Designing a minibinder for FliT

The target is the flagellar protein FliT from Pseudomonas.

Target sequence: MSQAQVVESYERLLAQSRRMHECAAQGDWAEILLLKSQGLIDEETLRRQEAGVQLDEEHRRRKFELIKQILELEVEVRKCLADRQSHLGALILAGRLKRGQGKAYRPTATVRPLFKTVVRPEV

Starting binder: MKIASPEDFVKASKKLKKLIKKGEDKDILIDAAIIVLDILKGLPNPDSEEYKEMRKEALKLIAEVFKQ

Structure prediction before any mutation:
Amino acid sequence: MSQAQVVESYERLLAQSRRMHECAAQGDWAEILLLKSQGLIDEETLRRQEAGVQLDEEHRRRKFELIKQILELEVEVRKCLADRQSHLGALILAGRLKRGQGKAYRPTATVRPLFKTVVRPEV
Amino acid sequence: MKIASPEDFVKASKKLKKLIKKGEDKDILIDAAIIVLDILKGLPNPDSEEYKEMRKEALKLIAEVFKQ
């Protein structure tokens, strides 16, 4: 793998991040889950292939520029996710009241309490 | 700096697994799965065997979510 191919791989990751941001705006969270799953595999593949490649100064600068853009988009998608989680909680409650079944809301369905304690190291 | 831990991943993945077995609402399963992936991405040492096993487990659970 050449240094040009390494940069091309980061450009593809940026394209995926842009797609996830578009999906967040459209409310297509199933697609975001799919894209995030694929991104894990692609990031591992790139990390392994990049390990044997030395980047000159120009390609290193471009790589960091791409990573910065990717991280900025991930911040925006995470903000959308937080808003969705608040909104989804409200919709579940409204649905239960509408059906007359609000009595047995499950406080231990439980994504919210567990995930409130998880803190992201980097964005 | 705030760092997710392997313990956080184990807790989140076990919770997702229970939600899948209960037949929980798909929107809740999707949100829980995204959070599991976000925890995984925040873990240190992505080349470690421990990380690779957690990634395998996460991807397996996500496949189960999509089968719902």

All structures and binding effects here are computed, and only experiments could confirm them.

Round 1. Q: On the binder's third helix, R55 touches target L40 and forms a salt bridge with E44, while F66 rests on target L33 and L34. What do R55N and F66W do together?

A: The pair badly underperforms the start in silico. The binder shifts, W66 adds target A30, and N55 hardly reaches its former partners. Asparagine may be too short, or tryptophan too bulky.

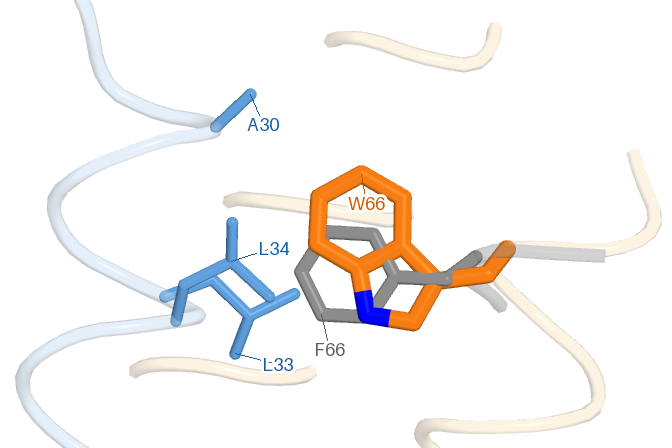
F66W beside target A30, L33 and L34, with the old side chain gray, the new one orange and target residues blue. These views use one predicted model apiece and draw its polar contacts as dashes; the text counts only contacts that most of the models share.

Round 2. Q: What if R55M alone replaces the arginine facing target L40 and E44?

A: The mutation is predicted to be harmless but no improvement, so the start remains the running best. M55 lies against target L40, I41 and E44, and its nonpolar contact may offset the lost salt bridge.

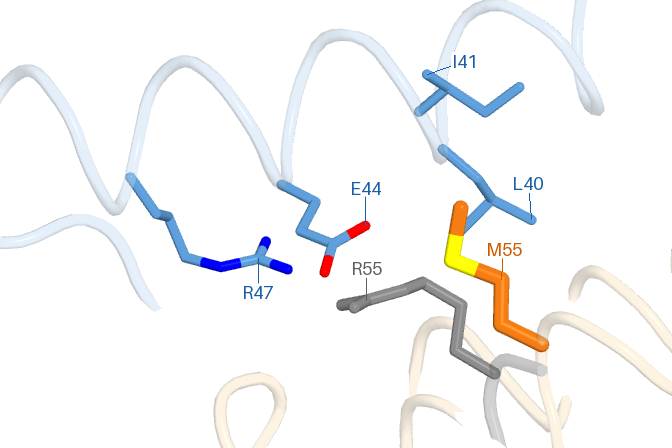
R55M with target L40, I41, E44 and R47.

Round 3. Q: Binder I62, also on the third helix, touches target L33. Does removing one carbon with I62V matter?

A: Computed binding goes up, making this the running best. V62 keeps the contact, and in the shifted pose binder L37 also reaches target L33. The smaller side chain may let the helices settle more snugly.

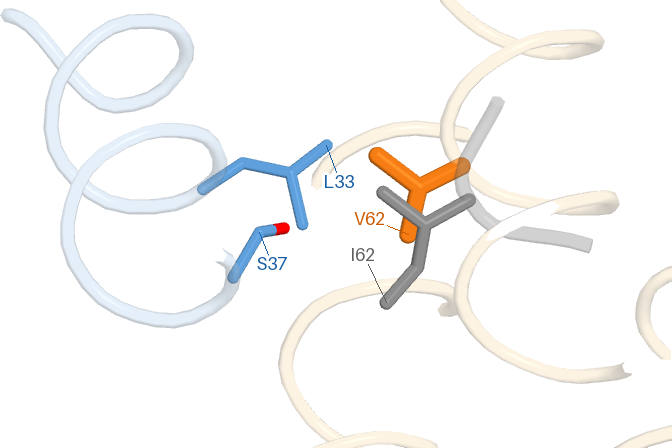
I62V near target L33 and S37.

Round 4. Q: Binder K15, on the first helix, touches target L114, while loop residues I3 and E24 have no steady partner. How do I3E, K15N and E24F fare?

A: They are predicted to be very harmful, leaving no reliable bound arrangement. Losing lysine's long reach could matter, but the three effects cannot be separated.

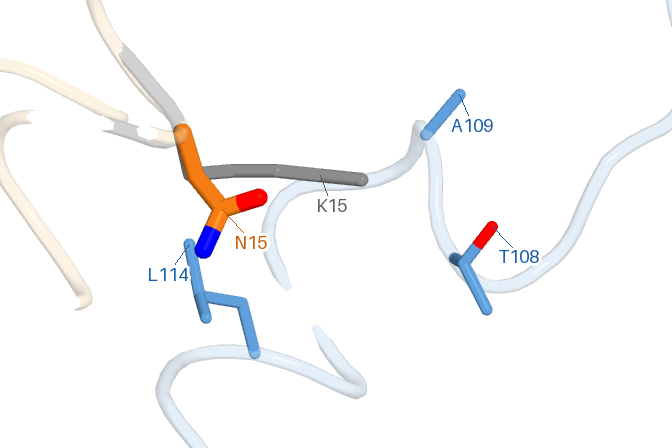
K15N overlaid on the earlier pose, near target T108, A109 and L114.

Round 5. Q: Binder D38, on the second helix, pairs with target K36, and first-helix D8 makes no lasting contact. What follows from D8E and D38F?

A: The modelled interaction gets weaker. F38 touches target K36, V77 and R78, while E8 stays unengaged. The salt bridge is gone and binder K41 now sits near the like-charged K36, which may outweigh the new packing in this setting.

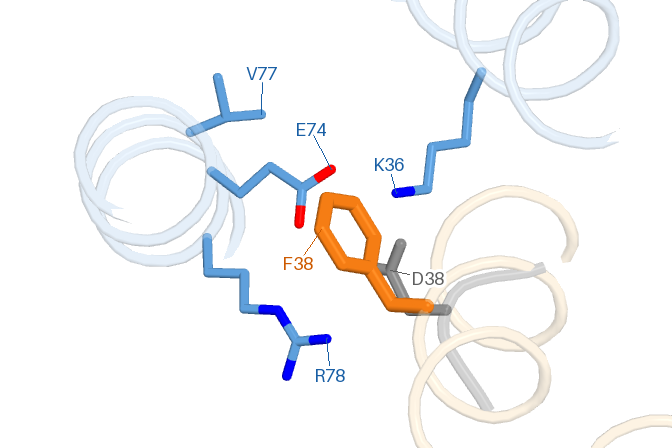
D38F among target K36, E74, V77 and R78.

Round 6. Q: Binder F66 now covers target A30, L33 and L34, and first-helix L19 has no regular partner on FliT. What about L19V with F66L?

A: Computed binding goes down. L66 keeps the same neighbours, but the binder moves and its I28 loses target I92. Leucine may cover the patch less fully, or V19 may disturb the binder's fold.

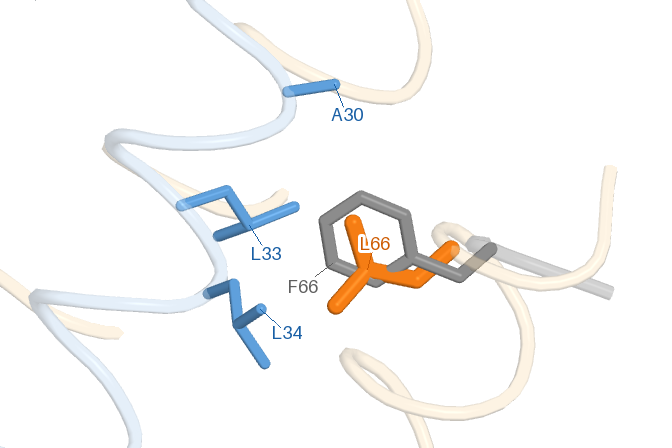
F66L beside target A30, L33 and L34, with the old binder overlaid on the new pose.

Round 7. Q: Binder A33, on the second helix, touches target L33. What happens when A33G removes its methyl group?

A: The variant performs about level with the running best in silico and is not kept. G33 only grazes the leucine, so the methyl apparently contributes little.

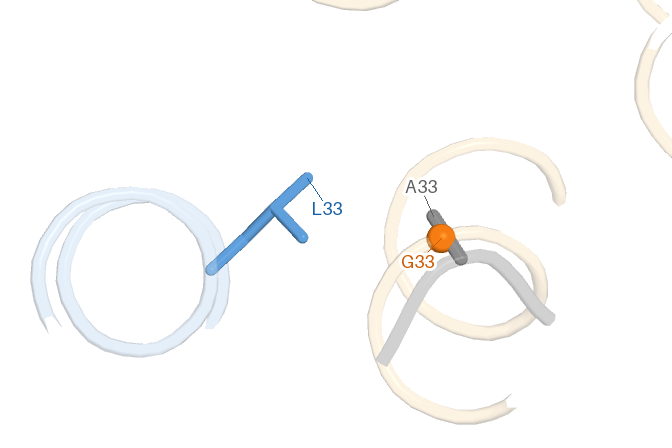
A33G next to target L33.

Round 8. Q: Binder A33 meets target L33, and L37, a turn along, contacts target L33, K36, S37 and L40. How does FliT take A33W with L37M?

A: The modelled interaction gets much weaker, with no dependable pose. Tryptophan plausibly overfills a space that suits alanine or glycine, though methionine may share the blame.

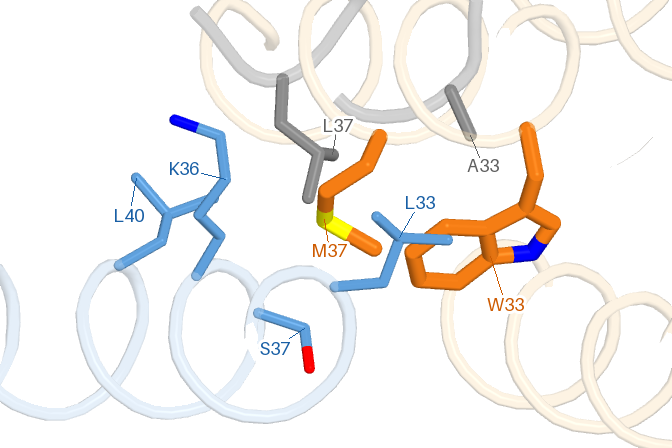
L37M and A33W with target L33, K36, S37 and L40.

Round 9. Q: Binder R55 still touches target E44 and pairs with its charge. What does R55K change?

A: Computed binding holds steady, and arginine stays. K55 preserves the salt bridge, touches target L40 and I41, and hydrogen-bonds to the L40 backbone. Since methionine also serves, length seems more important here than charge.

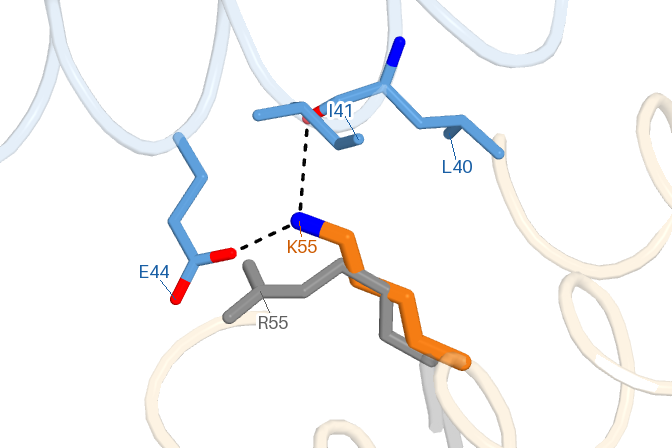
R55K with target L40, I41 and E44.

Round 10. Q: Binder L37 lies among target L33, K36, S37 and L40. What does a negative charge, L37E, do there?

A: It is predicted to be severely harmful, and no trustworthy complex emerges. Despite the target's nearby lysine, burying a carboxylate between leucines probably costs too much.

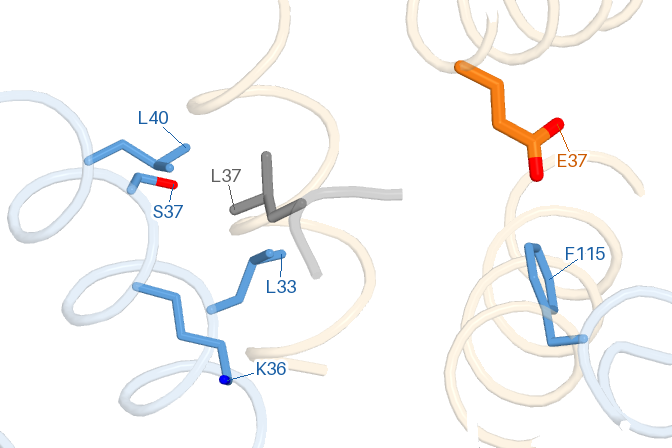
L37E overlaid on the earlier pose, with target L33, K36, S37, L40 and F115.

Round 11. Q: Binder D31, on the second helix, forms a salt bridge with target R84, while I3 has no steady contact. What comes of I3E with D31T?

A: The pair outperforms the running best in silico and takes its place. T31 touches target L88 and L114, binder I34 gains target W29 and I32, and E3 remains unengaged. Trading charge for nonpolar packing may help, although D31T is never tested alone.

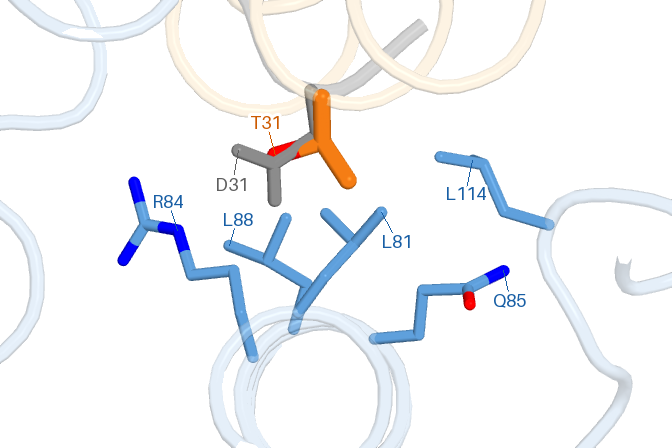
D31T with target L81, R84, Q85, L88 and L114.

Round 12. Q: Binder I35, on the second helix, contacts target L81, Q85 and F115, while L19 and K22 have no stable partners. What do L19N, K22Q and I35Y bring?

A: Together they are predicted to be harmless, without earning a place. Y35 only brushes target Q85, Q22 skims target Q101, and N19 stays clear. The contacts do not explain why losing the isoleucine's packing costs so little.

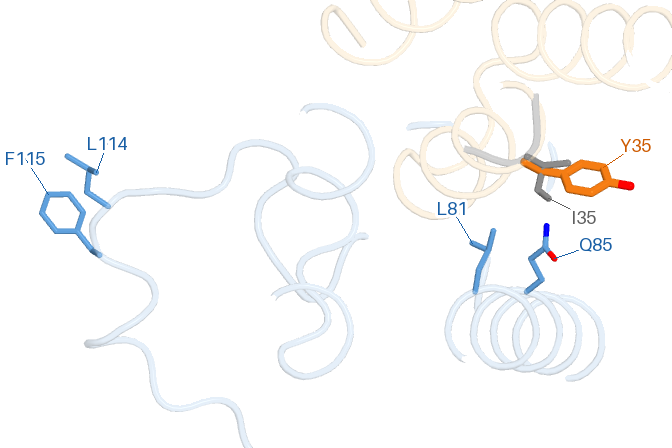
I35Y near target L81, Q85, L114 and F115.

Round 13. Q: Binder E24 now forms a salt bridge with R99 in a target loop, and K22 has no consistent contact. What is the effect of K22E and E24F?

A: The modelled interaction is essentially unchanged, and neither is kept. F24 rests on target R99 and G100, while E22 grazes G100, Q101 and K103. This loop seems to accept packing in place of charge pairing.

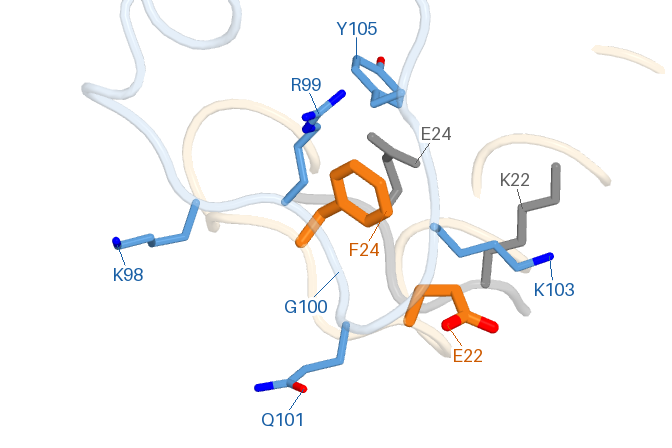
E24F and K22E along target K98, R99, G100, Q101, K103 and Y105.

Round 14. Q: Binder I34, on the second helix, nestles among target W29, I32, L33, K36 and L81. How does I34M compare?

A: It underperforms the running best in silico. M34 touches the same five residues, so shape is a likelier cause than lost partners: branched isoleucine may fit more firmly than flexible methionine.

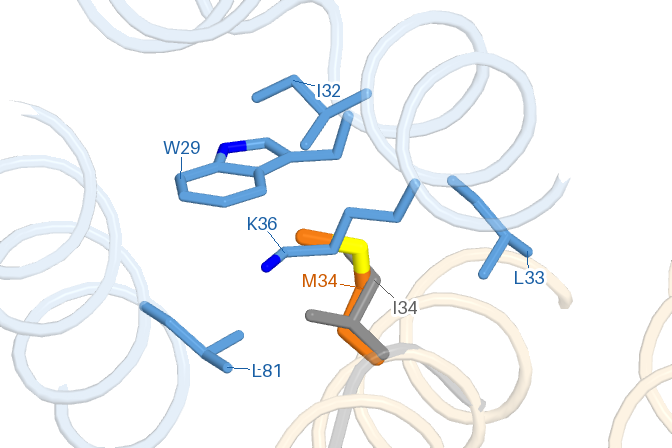
I34M among target W29, I32, L33, K36 and L81.

Round 15. Q: Binder A32 touches target F115, D38 pairs with target K36, and R55 pairs with target E44 while lying near the like-charged R47. What results from A32K, D38F and R55M?

A: Computed binding goes up, and all three enter the running best. F38 spreads across target K36, E74, V77, R78 and L81, M55 covers L40, I41 and E44, and K32 just reaches Q85. Broader packing may explain the gain. Yet D38F was part of a setback in round 5 and R55M alone was neutral, so context appears to matter.

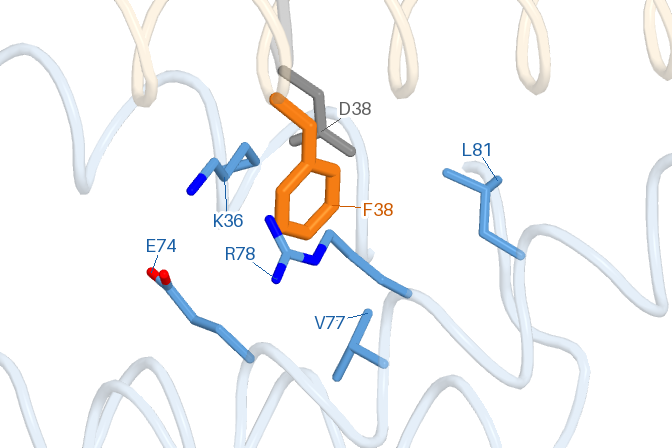
D38F among target K36, E74, V77, R78 and L81.

Round 16. Q: Binder T31 touches target L88, and binder L40, on the second helix, barely meets the target's own L40. What happens with T31F and L40W?

A: The modelled interaction weakens sharply. F31 contacts target L81, R84, Q85 and L88, and W40 engages target L40. However, binder D27 loses its salt bridge with target R84, and binder I28 loses target I92 and L97. The rings may pry that end of the interface loose.

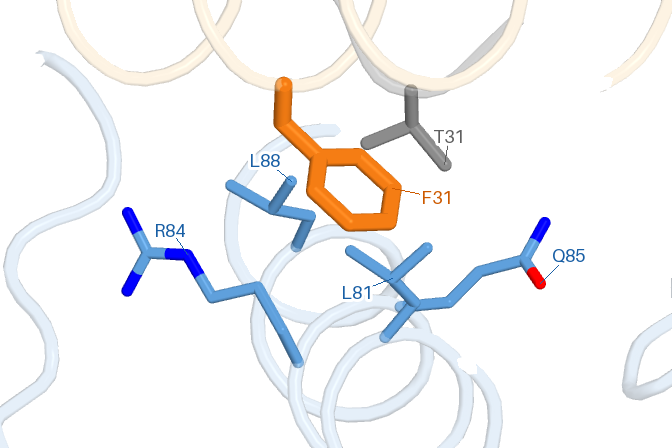
T31F with target L81, R84, Q85 and L88.

Round 17. Q: Binder I34 touches target W29, I32, L33 and L81, K41 forms salt bridges with target E43 and E74, and loop residue P46 leans on target R47. What do I34M, K41Y and P46V do?

A: Computed binding falls steeply, with no credible pose. I34M is already unfavorable alone, and removing lysine's charge and proline's rigidity may compound it.

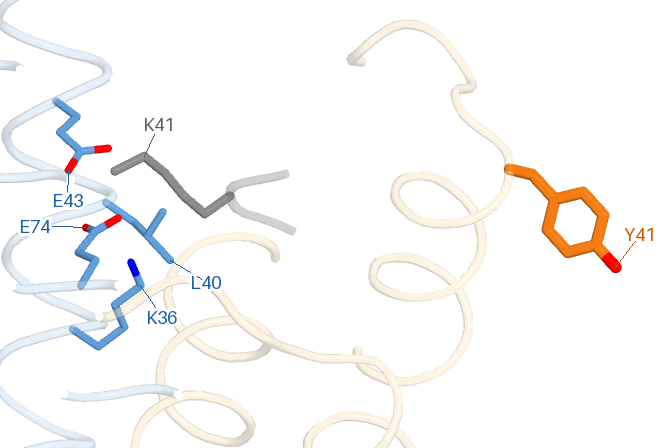
K41Y overlaid on the earlier pose, with target K36, L40, E43 and E74.

Round 18. Q: Binder E24 touches target R99, F38 occupies the patch around target V77 and L81, and L40 grazes target L40. How do E24K, F38Y and L40F fare?

A: They are predicted to be highly harmful, and no pose is convincing. Lysine might repel target R99, tyrosine might bury its hydroxyl, or F40 might crowd the interface.

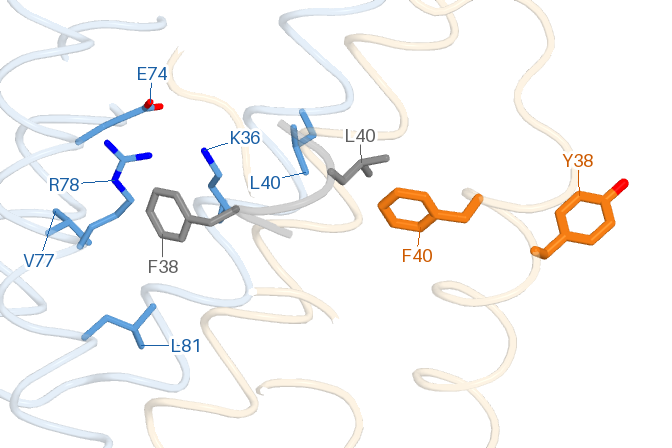
F38Y and L40F overlaid on the earlier pose, with target K36, L40, E74, V77, R78 and L81.

Round 19. Q: Binder I34 sits against target W29, I32, L33 and L81, third-helix L59 against target S37 and I41, and F66 against target L33 and L34. What about I34W, L59Y and F66V?

A: The trio falls far below the running best in silico, and its placement is uncertain. Two enlarged side chains and one shortened one probably spoil the fit, though none is isolated.

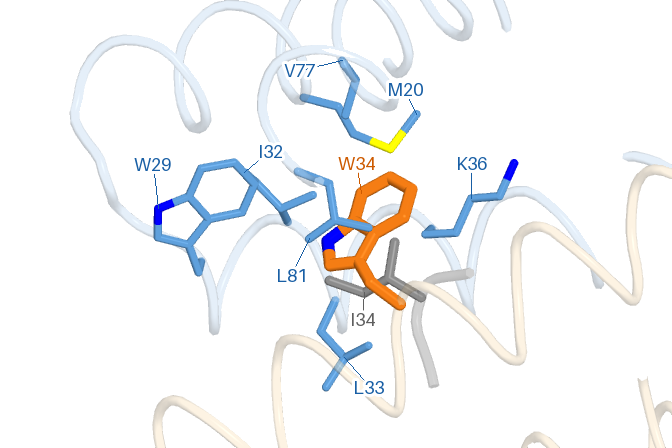
I34W with target M20, W29, I32, L33, K36, V77 and L81.

The overall best is the round 15 design, carrying I3E, D31T, A32K, D38F, R55M and I62V. It is predicted to bind far better than the start, with a confidently modelled interface.

Final binder: MKEASPEDFVKASKKLKKLIKKGEDKDILITKAIIVLFILKGLPNPDSEEYKEMMKEALKLVAEVFKQ

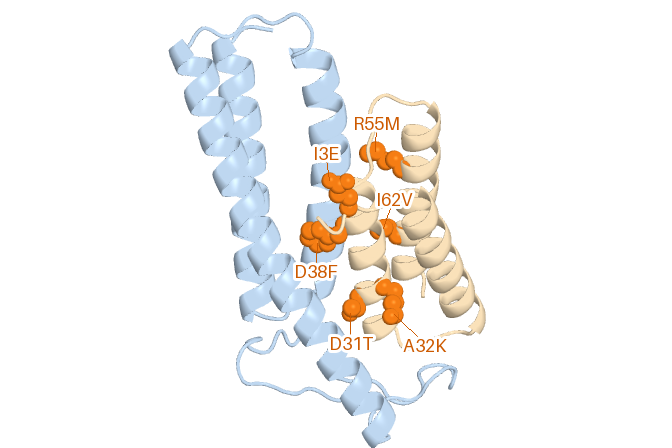
The final complex, with the target pale blue, the binder pale orange and side chains that differ from the start as orange spheres.

What does FliT want from a binder? The predictions favor a fitted nonpolar face on the binder's second and third helices. Binder I30, I34, L37, V62 and F66 surround target L33, with support for isoleucine at 34, uncharged leucine at 37, the smaller valine at 62 and, less directly, phenylalanine at 66. Position 33 tolerates alanine or glycine, and 55 accepts long side chains, charged or not. T31 and F38 are favored in their final combination, facing target L88 and the V77 and L81 patch respectively.

At the edges, the best model retains binder I28 against target I92 and L97, and salt bridges from binder D27 to target R84, K41 to E43 and E74, and D47 to R47. The predictions argue against a buried acid at 37 and methionine at 34. They also discourage large rings at 31, 33, 34 and 40, although those appear only alongside other mutations.